# Designing a minibinder against an ABC transporter ATP-binding protein

A tyrosine in a proline-containing loop marks the binding site on this target, the ATP-binding protein of a bacterial multidrug ABC transporter. Around it lie further aromatic side chains, several leucines and a scattering of charged residues.

Target sequence: MADAIRIDKLQKTFRLGFIPKTRPILKGISFSVREGEIFGYLGPNGAGKTTTIKCLLGLIHPDAGTIEIFGRSHLSPRSREPLGFLPENPYFYDYLTAREFLAFTADLFGLARKETGGRIARLLKLVGLERAADLPLRKFSRGMLQRAGLAQALINDPKLVILDEPLGGMDPLGRKEIRDIIVRFKDEGKTVFFTSHILQDIEMICDRVAIIVGGRIVKEGALRDLVSERVLFTEATVSGLFPDAFRGLAESVSVQGDRVLLRIFEESKVGEVLDLVRAHKGRLVSLSPRTETLEDIFVETVTRT

Starting binder, a helical design of 74 residues: DEFKKLSESQVDHMVWLLFKLLSNPPKRKNGLKNIEGPENKRILEFQLEVVRHQAKVQPEMKKSVAFVEKKLAQ

All structures and binding effects described here are computed estimates, and none has been tested by experiment. Each variant changes the binder and is compared with the incumbent, the best design so far, which stays in place unless a variant outranks it.

## The first helix and its leading loop

K20V replaces a lysine that packs against target Phe109 and hydrogen bonds to the backbone of target Arg80, Glu81 and Leu83. The variant ranks about level with the starting design. Valine keeps only the Phe109 contact, while binder His13 gains a hydrogen bond to target Gln152. The lysine's bonds appear dispensable, perhaps because water can satisfy the same backbone groups.

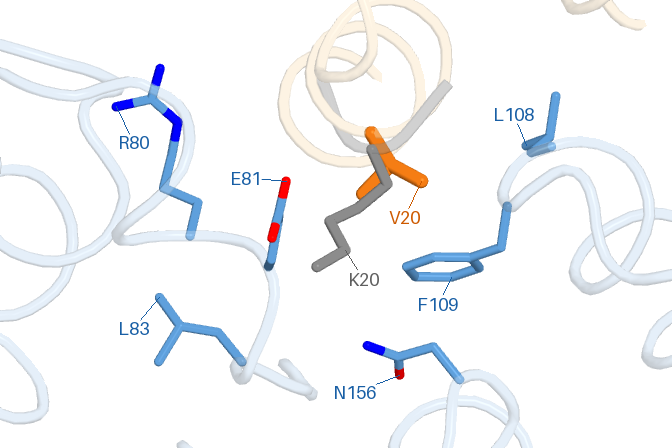
K20V near target Arg80, Glu81, Leu83 and Phe109, with the old side chain gray, the new one orange and target residues blue. These views use one predicted model apiece and draw its polar contacts as dashes; the text goes by what most predictions agree on, which may be fewer bonds.

L6M alters a loop leucine resting on target Tyr91, and is computed to be neutral. Methionine lies against the same ring, suggesting that either flexible hydrophobic side chain serves here.

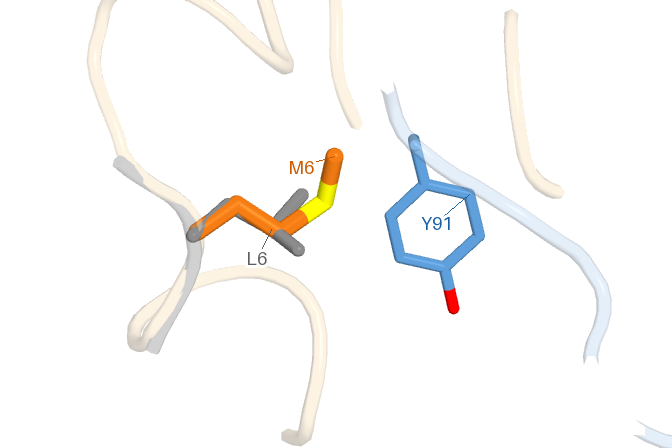
L6M beside target Tyr91.

## The aromatic patch and its margin

I43V+F46M changes the third helix, where Ile43 packs against target Tyr93 and Phe104, and Phe46 against target Tyr91 and Tyr93. This variant ranks lower. Valine retains both partners, but methionine only grazes Tyr91. Lost aromatic packing is a likely cause, although the smaller valine may also contribute.

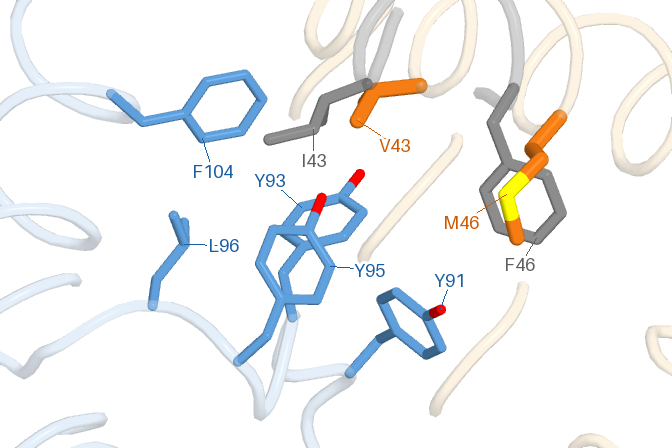
I43V+F46M among target Tyr91, Tyr93 and Phe104.

R28V+E36W removes Arg28's hydrogen bond to the backbone of target Phe109 and Glu36's salt bridge with target Arg113. The ranking is essentially unchanged. Neither replacement makes steady contact with the target, so these polar links probably add little, as is common where water competes for charged groups.

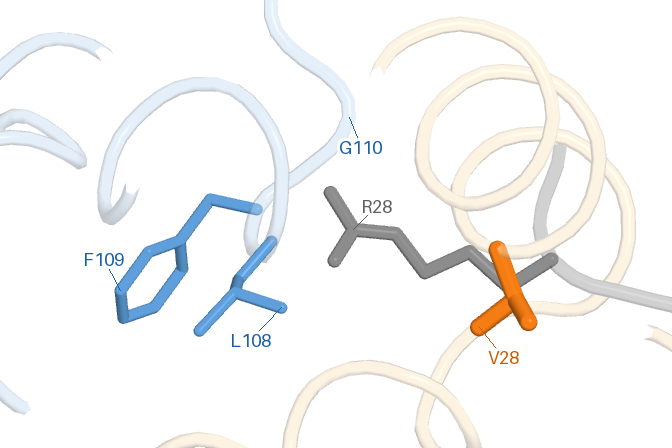
R28V near target Leu108, Phe109 and Gly110.

## Where the first two helices meet the target

In S23W+G31A, the original serine only brushes target Pro77 and Glu81, and the glycine has no steady partner. The pair is computed to be strongly favorable and becomes the incumbent. Trp23 packs against target Leu59, while Ala31 sits lightly against target Asp107, Leu108 and Gly110. Neighboring contacts shift too: binder Phe19 moves from target Leu59 to Arg80, and binder Asn24 bonds to target Glu81. Tryptophan adds hydrophobic surface, and alanine generally stabilizes a helix relative to glycine, but this variant cannot separate their effects.

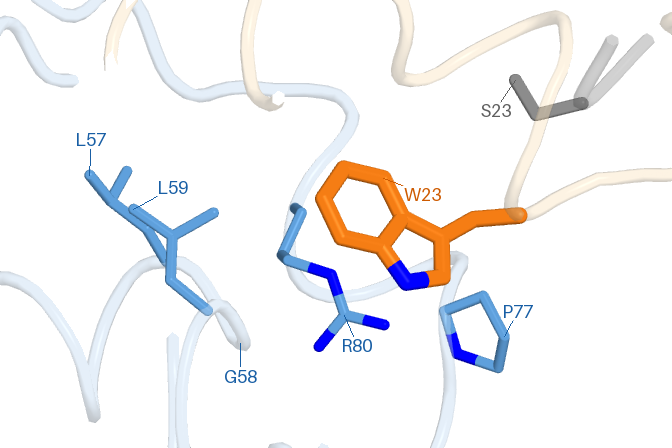
S23W near target Leu59, Pro77 and Arg80, with the old binder superimposed on the new pose.

I35L changes a loop residue that packs against target Asp107. The variant ranks alongside the incumbent. Leucine reaches target Phe104 and Leu108 instead, but these more hydrophobic partners bring no computed advantage.

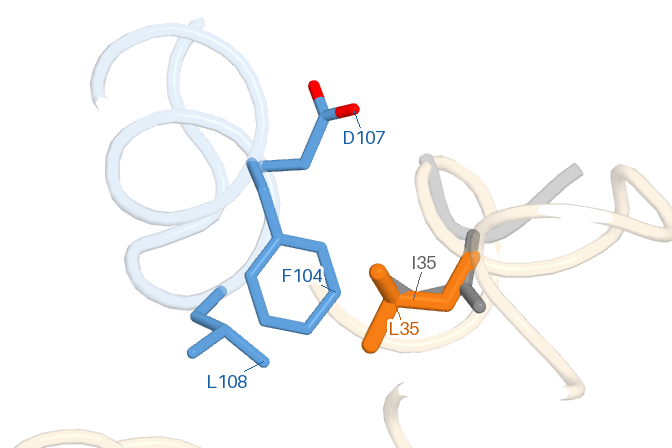
I35L beside target Phe104, Asp107 and Leu108.

## The central face of the first helix

Q10N shortens a glutamine that packs against target Asn89 and Tyr91 and shares a backbone-to-backbone hydrogen bond with Asn89. The change is computed to be unfavorable. Asparagine keeps that bond and adds others to the backbone of target Asn89 and Pro90, yet stops packing against Asn89. Binder Trp23 and Asn24 also lose their partners. The shorter side chain may pull the helix into a poorer position, outweighing the extra hydrogen bonds.

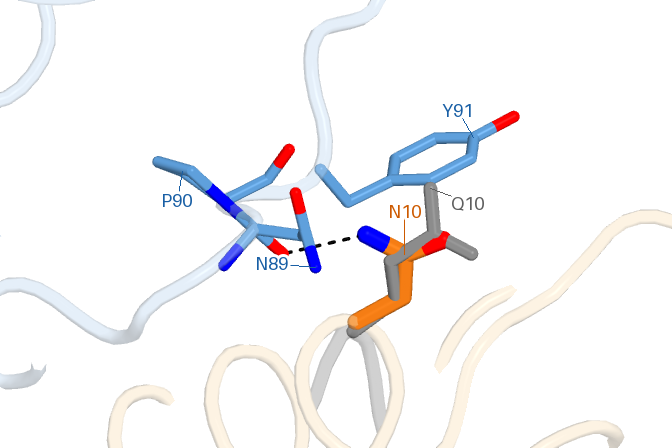
Q10N against target Asn89, Pro90 and Tyr91.

W16I+F46L replaces two aromatic residues: Trp16, which lies against target Leu57, Arg80, Leu83 and Phe85, and Phe46, which lies against target Tyr91 and Tyr93. It ranks far lower. Ile16 touches target Leu57, Leu59 and Phe85 but no longer Arg80 or Leu83, and Leu46 has no steady contact. Both sites probably suffer from losing a broad ring, in unknown proportions.

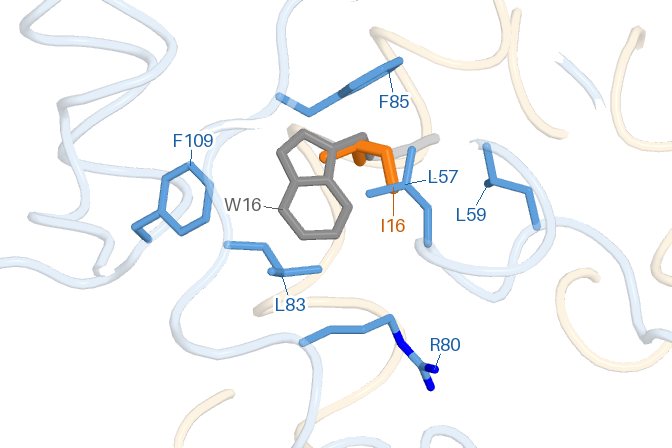
W16I among target Leu57, Leu59, Arg80, Leu83 and Phe85.

K20D reverses the charge of a lysine whose only steady contact in the incumbent is target Phe109. This variant ranks higher and becomes the incumbent. Aspartate also packs against Phe109. Elsewhere, binder Leu17 gains target Phe109, Ala31 settles against target Leu108, and Gln58 bonds to the backbone of target Leu59, while Trp23 leaves Leu59. The residue's own contacts do not explain the gain. Since valine was neutral in the starting design, shortening alone may be insufficient; charge or the altered surroundings could matter.

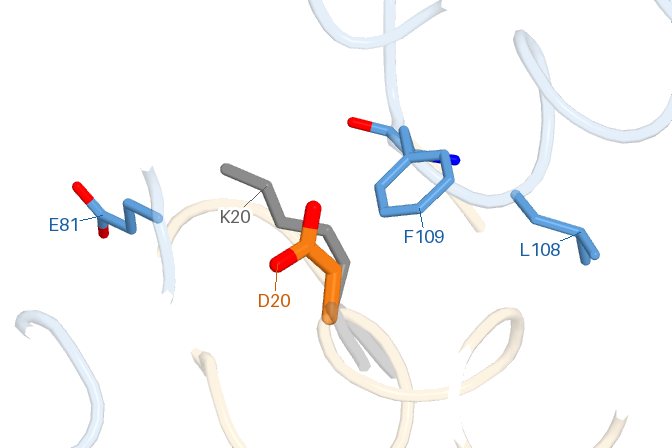
K20D near target Glu81, Leu108 and Phe109.

H13Y+Q47L changes two polar contacts. His13 packs against target Pro87 and Pro90 and hydrogen bonds to target Gln152 and the Tyr91 backbone; Gln47 bonds to target Tyr93. The combination is computed to be strongly unfavorable. Tyr13 keeps the prolines and Gln152 but loses the backbone bond, and Leu47 merely brushes target Leu108. Binder Ser9 and Gln10 also lose bonds to the same target loop. The larger ring may dislodge that loop's network, though the missing Tyr93 bond could matter as well.

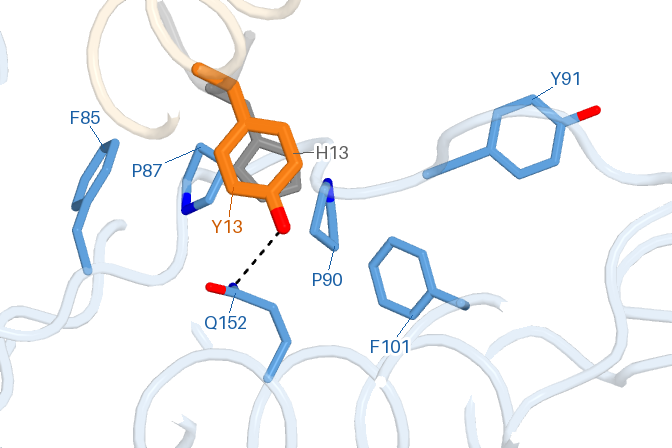
H13Y among target Pro87, Pro90, Tyr91 and Gln152.

## Around target Phe104 and the neighboring loops

F19Y+N34W alters Phe19, which packs against target Pro77 and Arg80, and Asn34, which bonds to the backbone of target Asp107 and Leu111 and, through its own backbone, to target Arg113. The variant ranks lower. Tyr19 keeps its packing and adds a hydrogen bond to Arg80. Trp34 retains the Arg113 bond and packs there, but loses Asp107 and Leu111. A small amide plausibly suits these backbone groups better than a bulky ring, although neither change is isolated.

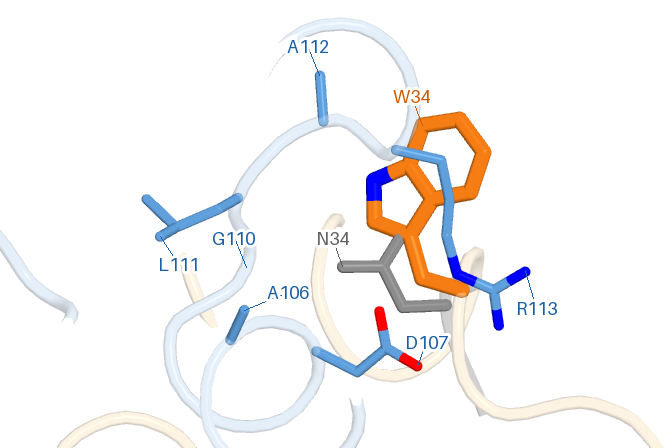
N34W near target Asp107, Leu111 and Arg113.

N40K replaces an asparagine resting on target Phe104, and the computed effect is unfavorable. Lysine finds no steady partner, and binder Ala31, Asn34 and Gln58 each lose an interaction. Its length, or its positive charge near target Arg113, may disturb this edge of the interface.

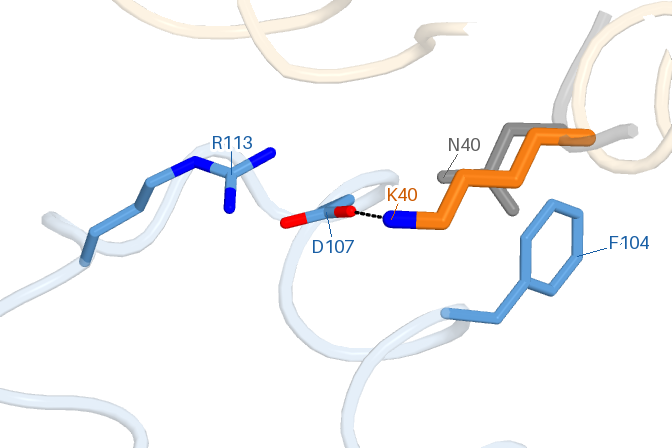
N40K near target Phe104, Asp107 and Arg113.

Q10I+N40V substitutes for Gln10, beside target Asn89 and Tyr91, and Asn40, beside target Phe104. It ranks far lower, and its placement on the target is too uncertain for contacts to be assigned. Both replacements branch close to the backbone, which can hinder helix formation and close packing, but the cause remains unresolved.

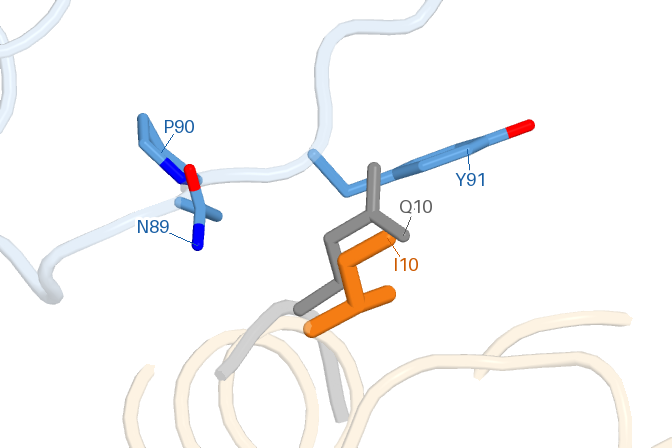
Q10I near target Asn89, Pro90 and Tyr91.

## The fourth helix and the first helix's outer contacts

K63R changes a lysine that has no steady target contact in the incumbent. The computed effect is neutral. Arginine likewise finds no partner, as might be expected for a swap that preserves charge away from the interface.

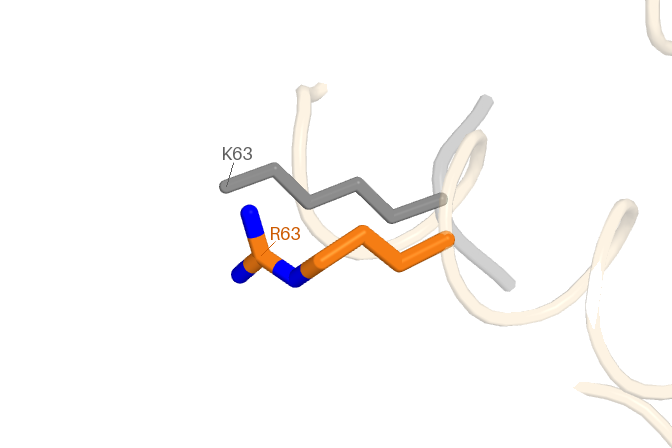
K63R, with no target residue near enough to be drawn.

W23S restores the original serine in place of a tryptophan that now only grazes target Pro77. The variant ranks about the same, so the incumbent keeps Trp23. Serine lightly touches target Arg80, and binder Phe19 regains target Leu59. The large ring is evidently unnecessary in this setting. That points toward Ala31 as a source of the earlier gain, though G31A is never tested alone and Asp20 has arrived since.

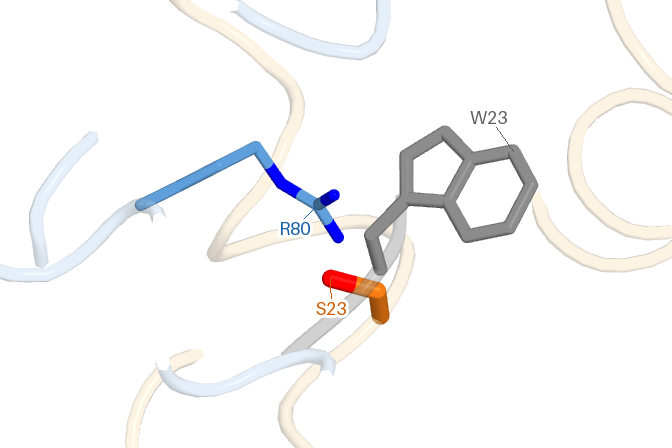
W23S near target Arg80.

W16F+K63R combines the arginine swap at the noncontacting Lys63 with a change to Trp16, still against target Leu57, Arg80, Leu83 and Phe85. The ranking holds steady. Phe16 loses Arg80, keeps the hydrophobic partners and adds target Gly84; Arg63 stays clear of the target. Because K63R alone is neutral, phenylalanine appears to be an adequate substitute, probably because it still presents a flat aromatic face.

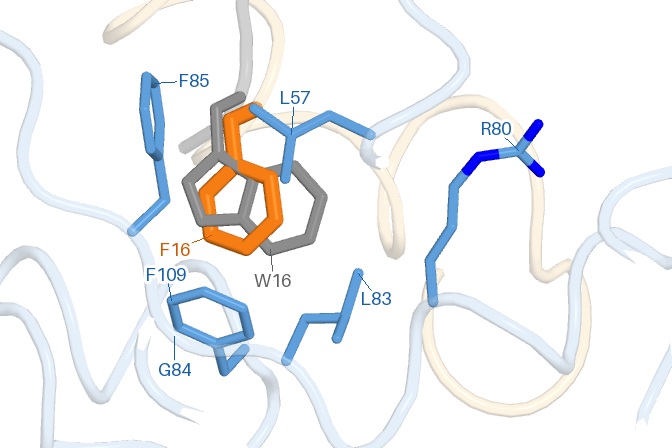
W16F among target Leu57, Arg80, Leu83, Gly84 and Phe85.

## The start of the third helix

N40G removes the side chain that packs against target Phe104, and is computed to make little difference. Glycine scarcely touches the ring. Asparagine's packing therefore seems dispensable, and the penalty for N40K more likely reflects what lysine introduces.

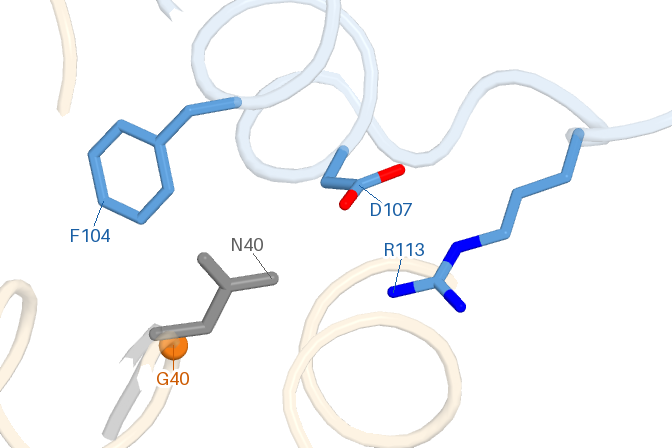
N40G near target Phe104, Asp107 and Arg113.

## What the target favors

The best design carries K20D+S23W+G31A. It ranks far higher than the starting design, and its interface is predicted with confidence.

Final sequence: DEFKKLSESQVDHMVWLLFDLLWNPPKRKNALKNIEGPENKRILEFQLEVVRHQAKVQPEMKKSVAFVEKKLAQ

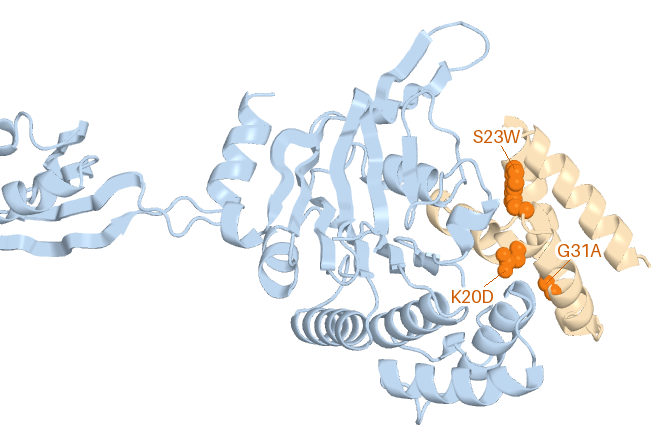
The final complex, with the target pale blue, the binder pale orange and side chains that differ from the start shown as orange spheres.

The predictions favor a first helix held closely against the target loop from Pro87 to Tyr91, with glutamine at binder position 10 and, on evidence from a paired change, histidine at 13. Binder position 16 suits an aromatic ring, either tryptophan or phenylalanine, against target Leu57, Leu83 and Phe85. On the third helix, binder Ile43 and Phe46 cover the target's aromatic patch and Gln47 bonds to target Tyr93. Both variants lacking Phe46 rank lower, although each carries another change.

Near target Asp107 through Arg113, the predictions favor compact binder residues: aspartate at 20, probably alanine at 31 and asparagine at 34, and asparagine or glycine at 40. Binder positions 6, 23, 28, 35, 36 and 63 tolerate the substitutions tried. The changes to avoid are asparagine at 10, lysine at 40, and combinations that strip away the aromatic rings or put bulky or branched hydrophobic groups where polar residues meet the target backbone.